The target is an HTH-type transcriptional regulator, or possibly one domain of it: MAAHSPATTPNSGTSNLPLVRLELIDVGGRFAQSAGLPRSVGEIYGLLYLSAKPLSAPEIGEALSISKGSVSTGTRQLLALGFIRKVWVQSERKDHFEAVLELGDMLSSAYDRIFKVRAQNAERRLDAVQDSLELSRKEMTPEEHALIQERLERLAKIQKRAKQFLPLIERLIR

The starting binder is a 65-residue minibinder: DDDDDELRADFEFLEDFLELIRELNPEAMKSEENRKAFKELMRDFRDFYNDEDPDDLRAYFHLFQ

Predicted starting complex, target first:
Amino acid sequence: MAAHSPATTPNSGTSNLPLVRLELIDVGGRFAQSAGLPRSVGEIYGLLYLSAKPLSAPEIGEALSISKGSVSTGTRQLLALGFIRKVWVQSERKDHFEAVLELGDMLSSAYDRIFKVRAQNAERRLDAVQDSLELSRKEMTPEEHALIQERLERLAKIQKRAKQFLPLIERLIR
Amino acid sequence: DDDDDELRADFEFLEDFLELIRELNPEAMKSEENRKAFKELMRDFRDFYNDEDPDDLRAYFHLFQ
């Protein structure tokens, strides 16, 4: 009974699905990169989102042409974020995975665990640079200090505008 | 010019993400207050991209990463 699991999925019935799946896999990968996650994390989620059935780690690796390590790390991260769940498949010993389709909950989790954290990190980084500028005043000319201070003030203005989007997004995903 | 293309693509992707949030939250969109808030969000997001210096936007996005 060799090779029954992957061979029983009809490729002819899914000839149009590879193109649509490739597009969503690419979108997922780009979204992950924008969120500061490895591209493979987003690709795994995109693959599972459109999958008609749960997939095992070997099936994910084969479909995306990525290493066992990337699959292991990516599924672990997606599990921790609540974006996928483990599923028991009758007659199979290995874990299978499927996407969590409660998209409101997924978007809320992504906001809380990724975007909100990154906004906080950006704020801390800018504050640290502003503090460093003042501690370094003796090490630069007044002209150099004024130039750097002006550039940091422009970034702080941008950060302030960017932060105004967060409460609006929060209201919509609740 | 390539930097401007990358920034534009990132902005368009984020704009698409905001539209997805709206489409996936139909209960929230029943509220006139929330519909107005979303319209303002999208207008302010477009103004943010159009008003600010591209070099400043790129610098901020690097801090965000």

The site is largely helical. It combines a hydrophobic surface, including target L107, F115, I158, F165, I169 and L172, with arginines such as R154, R161 and R171. Edits are always to the binder, and residues numbered above 65 always belong to the target. Every structure and outcome here comes from computation, not experiment.

## Step 1: I21F, F48L, D51W, F64Y

Binder I21 touches target L107 and L172, F48 lies against I158, R161 and F165, D51 pairs with R161, and F64 covers F115, R118 and A119. These four edits would impair recognition of the target: true?

True, predicted recognition is severely impaired, and no reliable bound arrangement emerges. Losing a salt bridge while reshaping three packing residues may be too much, but no single edit can be blamed.

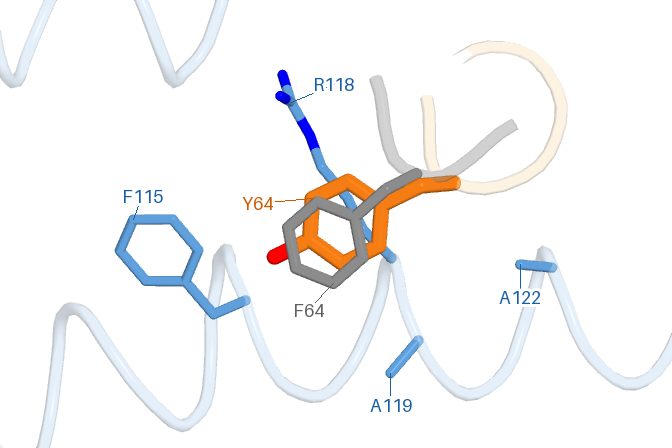
F64Y beside target F115, R118, A119 and A122, with the old side chain gray, the new one orange and target residues blue. Throughout, dashed lines are the polar contacts of just the one model drawn; the text goes by what most predictions agree on, which may be fewer bonds.

## Step 2: A28K

A28, in helix 2, only grazes target L172. Would the A28K variant bind better or worse than the running best, still the starting design?

Better, by prediction, and A28K is kept. The lysine rests on L172 and hydrogen-bonds to the backbone of R171 and R174. Its length probably lets it reach carbonyls at the end of the target helix, which suit a positive charge.

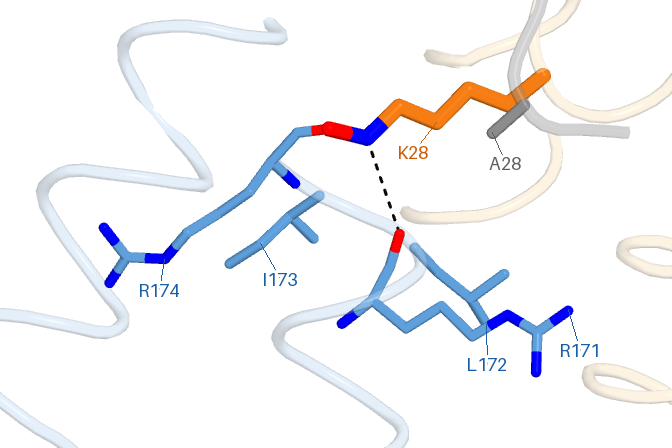
A28K with target R171, L172, I173 and R174.

## Step 3: N34D, L41W, F45V, L57W

Binder N34 hydrogen-bonds to target R171, L41 contacts F165 and L168, F45 meets F165, and L57 meets I158. With these edits, would the complex be more or less stable?

Much less stable in the model. D34 forms a salt bridge with R171, W41 adds I169 and a hydrogen bond to the F165 backbone, and V45 and W57 keep their partners. However, helix 1 loses contacts with L107, F115 and I173, suggesting that the altered bulk shifts how the binder sits.

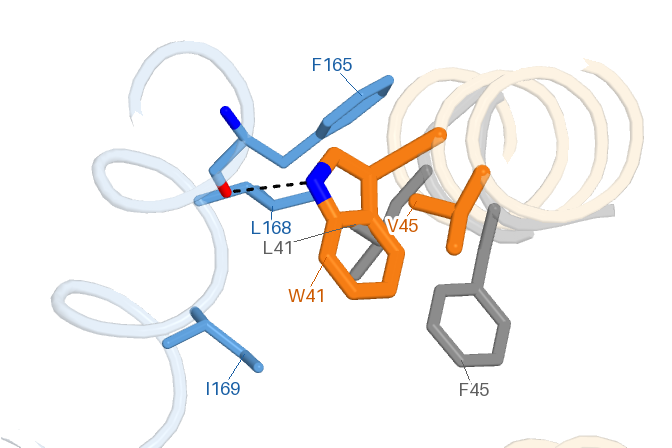
L41W and F45V near target F165, L168 and I169, with the old binder laid onto the new pose.

## Step 4: Y60V

Y60, in helix 4, lies across target I158, Q159 and A162. How would binding shift with valine there?

It is predicted to weaken. V60 keeps I158 and Q159 and picks up L155, but no longer reaches A162. A short, branched side chain probably fills this space less well than a ring.

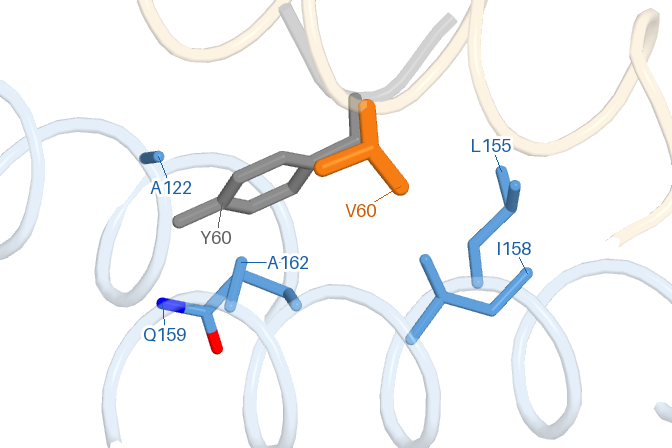
Y60V among target A122, L155, I158, Q159 and A162.

## Step 5: A37M, F38L, L41P, Y60E

A37 sits at the edge of target R171, F38 touches L172, L41 contacts F165 and L168, and Y60 spans I158, Q159 and A162. This set would impair recognition: true?

True, and heavily: the prediction finds no dependable binding position. Proline could break helix 3, and glutamate puts charge on a mostly nonpolar patch, though these effects cannot be separated.

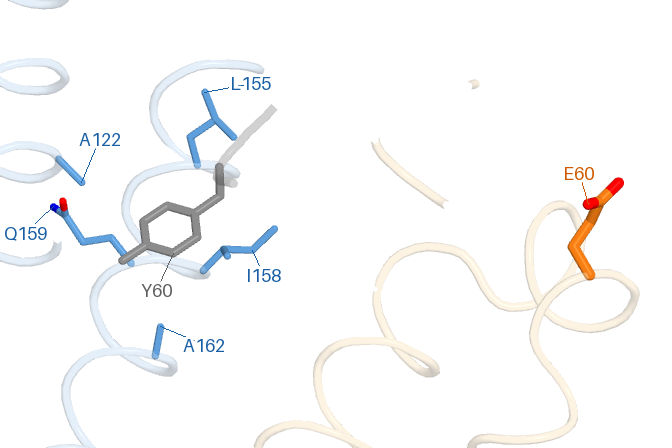
Y60E near target I158, Q159 and A162, with the variant laid onto the earlier design's pose.

## Step 6: A59I, F64M

In helix 4, A59 touches target L155, while F64 covers F115, R118 and A119. Would this variant bind better or worse than the running best?

It is expected to bind better, and both edits join A28K. I59 still meets L155, while M64 retains only R118. In helix 1, F13 gains I114 and F17 gains A110. Isoleucine may cover L155 more fully, or flexible methionine may let helix 1 settle, but neither edit is tested alone.

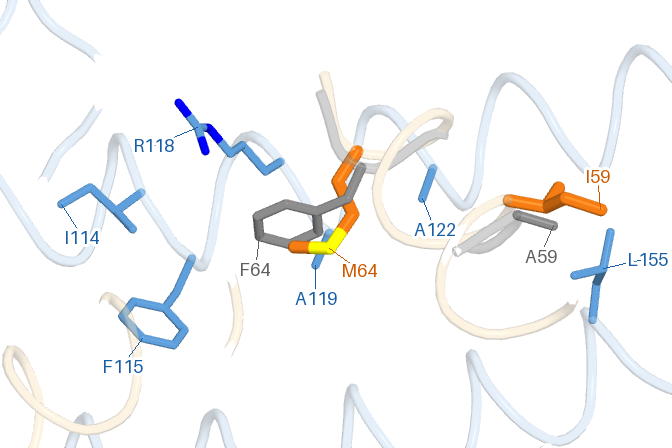
F64M and A59I with target F115, R118, A119, A122 and L155.

## Step 7: Y60G, L63D

Y60 now contacts target A122, I158, Q159 and A162. L63 touches A122 and has a backbone hydrogen bond with R125. Would these edits make the complex more or less stable?

Far less stable, as computed, with no convincing placement of the binder. Together they remove two large packing side chains, and both glycine and aspartate tend to weaken helices, so helix 4 probably loses its hold.

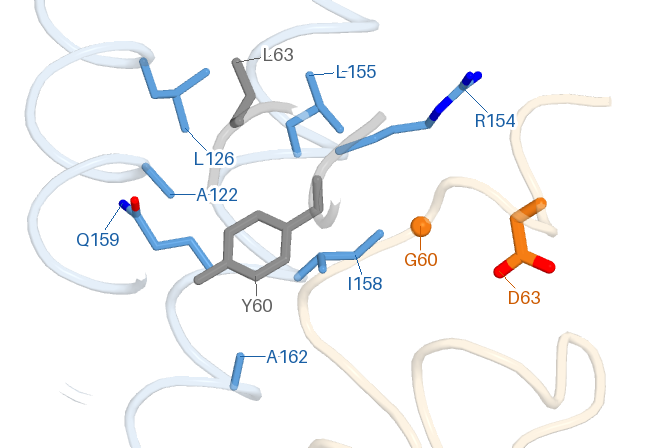
Y60G and L63D near target A122, L126, I158 and A162, with the variant laid onto the earlier design's pose.

## Step 8: L14I

L14, in helix 1, rests on target F115. How would binding shift with L14I?

Predicted binding hardly moves, and the edit is dropped. I14 also rests on F115, so this contact seems to accept either branching pattern at the same size.

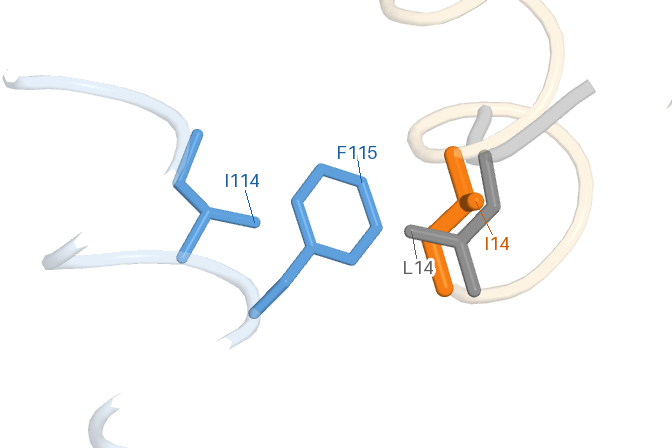
L14I beside target I114 and F115.

## Step 9: F17Y

F17 sits among target L107, A110, I114 and F115. F17Y would impair recognition: true?

Not true; modelled recognition stays steady, and F17 remains. Tyrosine hydrogen-bonds to the L107 backbone and still touches L107 and F115, but gives up A110 and I114. The new bond may simply offset the lost packing.

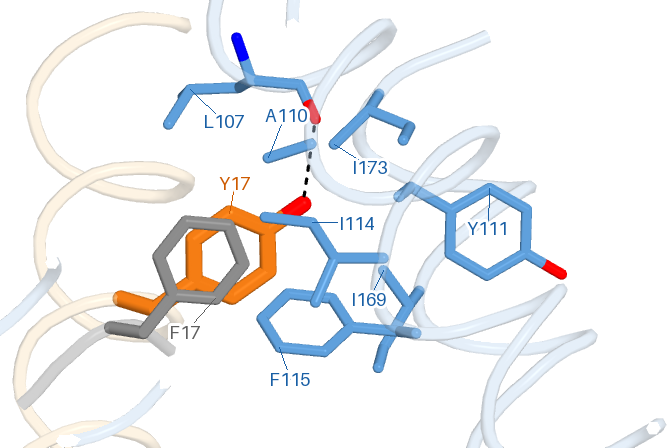
F17Y among target L107, A110, I114 and F115.

## Step 10: L18P

L18, within helix 1, contacts target I169. Would L18P bind better or worse than the running best?

Far worse by prediction, with no trustworthy complex. Proline lacks the amide hydrogen a helix needs, so it likely distorts the segment carrying binder F13, F17 and I21 as well as removing the leucine.

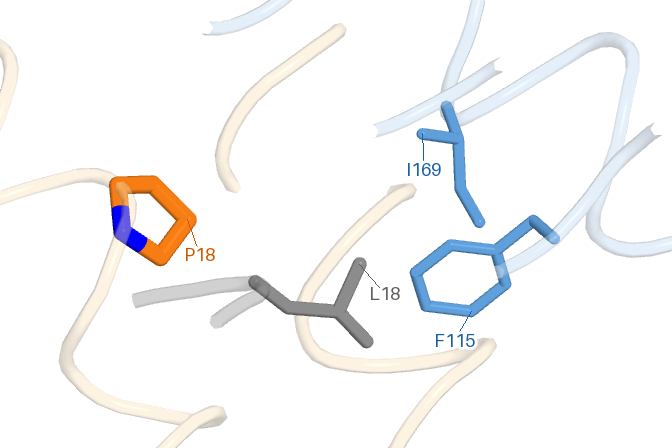
L18P near target F115 and I169, with the variant laid onto the earlier design's pose.

## Step 11: I21T, L41I

I21 touches target L172 and I173, and L41 touches F165, L168 and I169. With both edits, would the complex be more or less stable?

Less stable in the model. T21 keeps its partners but brings a smaller, polar side chain to a hydrophobic spot. I41 trades F165 and I169 for L172 while holding L168. Either change could account for the decline.

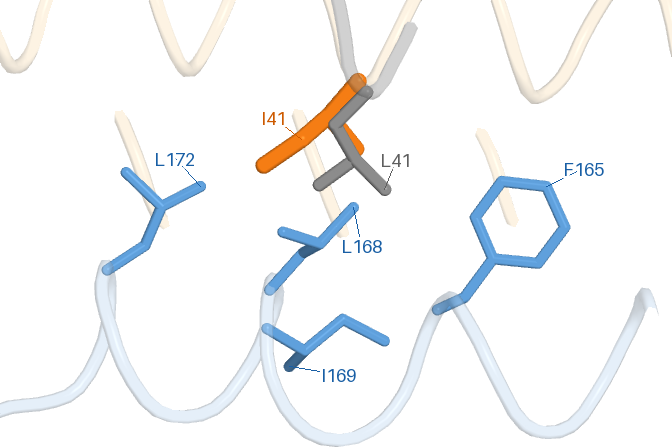
L41I with target F165, L168, I169 and L172.

## Step 12: L14V, I21Y, D47Q, D51E

L14 meets target F115, and I21 meets L172 and I173. D47 only brushes R161, with which D51 forms a salt bridge. How would binding shift?

It is expected to weaken. Y21 adds L107 and a hydrogen bond to the L172 backbone, while Q47 and E51 behave like their predecessors. But V14 scarcely reaches F115, and binder L18 loses I169. Looser packing along helix 1 is a plausible cause.

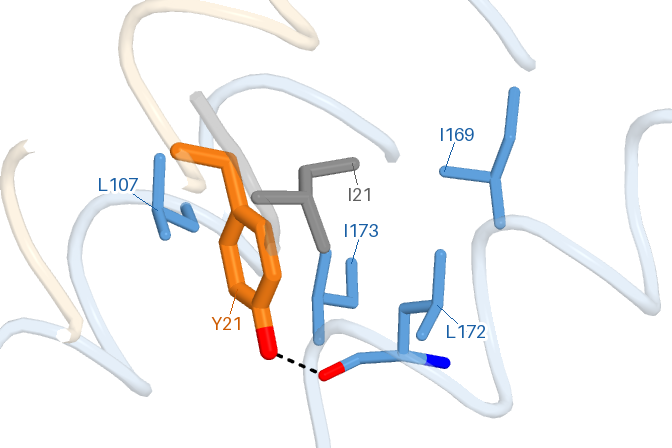
I21Y among target L107, I169, L172 and I173.

## Step 13: E52A, Y60A

Loop residue E52 leans on target I158 and pairs with R161, while Y60 spans A122, I158, Q159 and A162. These alanines would impair recognition: true?

True, computed recognition falls sharply. Both alanines make only glancing contact, and binder D51 also loses its salt bridge to R161. The pair probably leaves I158 poorly covered and R161 without its acidic partners.

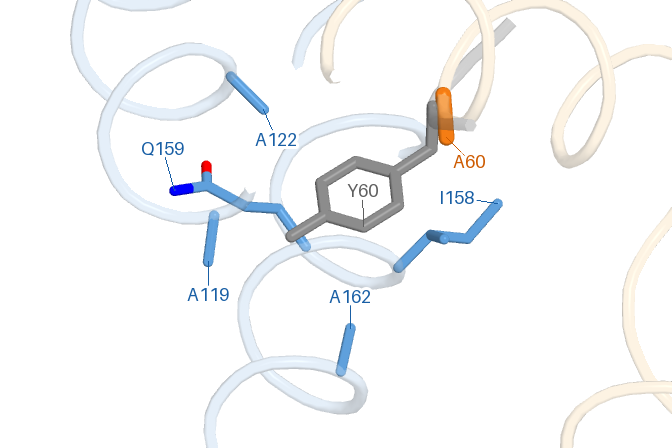
Y60A near target A122, I158, Q159 and A162.

## Step 14: F17Y, N25R, A37I, D51E

F17 contacts target L107, A110, I114 and F115. Loop residue N25 skims L107, L172 and I173, A37 grazes R171, and D51 pairs with R161. Would this variant bind better or worse than the running best?

Better, in the prediction, and all four edits are carried forward. R25 hydrogen-bonds to S108 and the backbones of G104 and I173, and also lies against L107. I37 covers L168, R171 and L172. Y17 again bonds to the L107 backbone, and E51 preserves the salt bridge. Since F17Y alone is neutral, the added reach at 25 and 37 is the likeliest explanation, though neither is isolated.

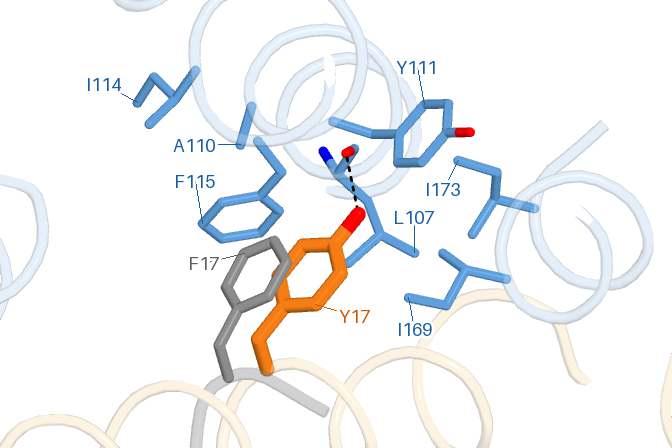
F17Y with target L107, A110, Y111, I114 and F115.

## Step 15: F13L, K28R, F38Q, D56F

Binder F13 covers target F31, S34, A35 and F115. K28 bonds to the R171 and R174 backbones, F38 touches L172, and D56 pairs with R154 and touches I158. Would the edited complex be more or less stable?

About equally stable, as modelled, so none is adopted. L13 keeps only target F31, R28 loses R174, and Q38 still meets L172. F56 exchanges the salt bridge for a wider surface across R151, R154, L155 and I158. Gains and losses may cancel.

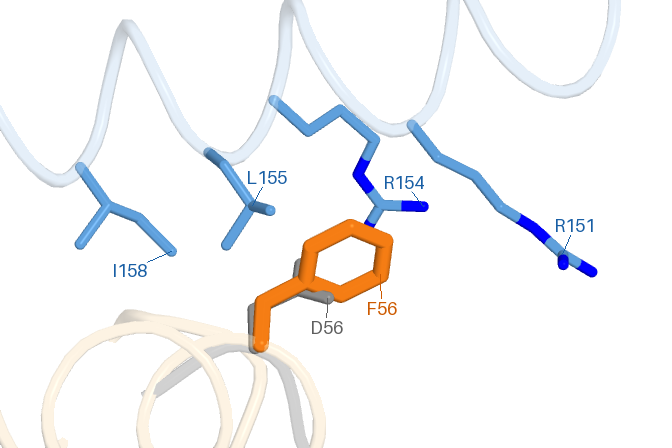
D56F against target R151, R154, L155 and I158.

## Step 16: F48Y, Y60F

F48 lies against target I158, R161 and F165, and Y60 against A122, I158, Q159 and A162. How would binding shift if one gained a hydroxyl and the other lost it?

It is predicted to weaken. F60 keeps the same neighbors. Y48 hydrogen-bonds to the I158 backbone but leaves F165, and binder E51 loses its salt bridge to R161. That points toward position 48, although the missing hydroxyl at 60 could also matter.

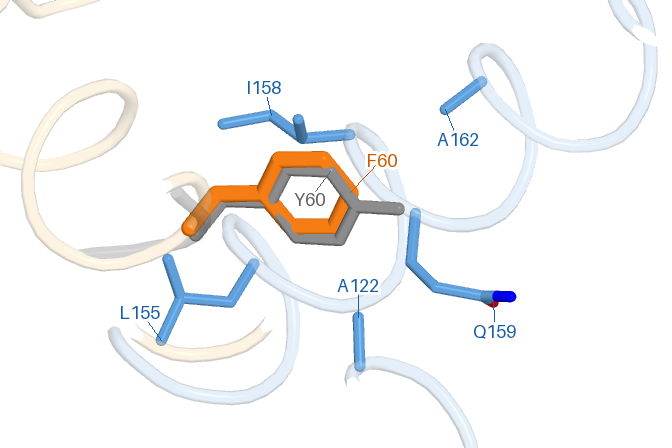
Y60F among target A122, I158, Q159 and A162.

## Step 17: F61Y

F61, in helix 4, has no lasting contact with the target. F61Y would impair recognition: true?

Not true; predicted recognition holds level, and the edit is not kept. Y61 also stays clear of the target, which probably explains why its hydroxyl matters so little.

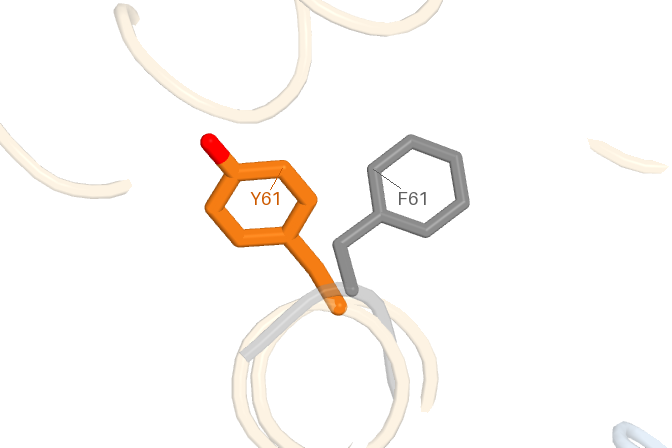
F61Y, with no target residue close enough to be drawn.

## Step 18: L41Y

L41, in helix 3, contacts target F165, L168 and I169. Would L41Y bind better or worse than the running best?

Worse, by prediction. Y41 keeps those partners and hydrogen-bonds to the F165 backbone, but binder I37 loses L168 and L172, and K28 no longer rests on R174. The larger ring may push its neighbors off the target.

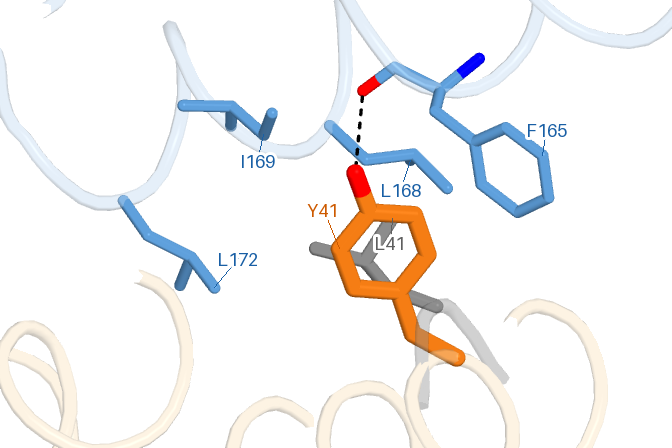
L41Y with target F165, L168, I169 and L172.

## What the target wants

The overall best is the design from step 14, predicted to bind far better than the start. It carries F17Y, N25R, A28K, A37I, D51E, A59I and F64M: DDDDDELRADFEFLEDYLELIRELRPEKMKSEENRKIFKELMRDFRDFYNEEDPDDLRIYFHLMQ

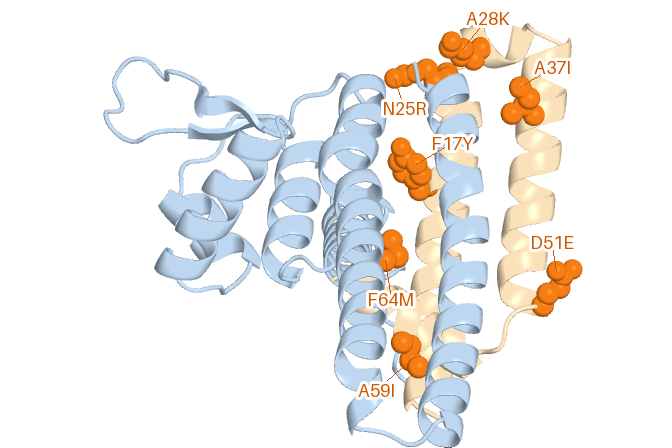
The whole final complex, with the target pale blue, the binder pale orange and side chains that differ from the start as orange spheres.

The predictions favor a well-fitted hydrophobic center. Binder 60 prefers a large ring against target I158, Q159 and A162, with tyrosine the best tried. Position 41 does best as leucine against F165, L168 and I169. Phenylalanine or tyrosine at 17 suits L107 and F115, and leucine or isoleucine at 14 suits F115. L18, I21, F45, F48 and L63 also appear worth keeping, although most are varied only alongside other edits.

At the rim, the predictions favor longer side chains where short ones fall shy of the target. The clearest case is lysine at 28, reaching the backbone of R171 and R174. Arginine at 25, isoleucine at 37 and 59, and methionine at 64 are supported only as parts of groups. Acidic residues at 51 and 52 complement target R161.

The predictions argue against proline inside the contacting helices, small residues at 60 and bulky rings at 41. They also give little reason to trade close packing for an extra hydrogen bond.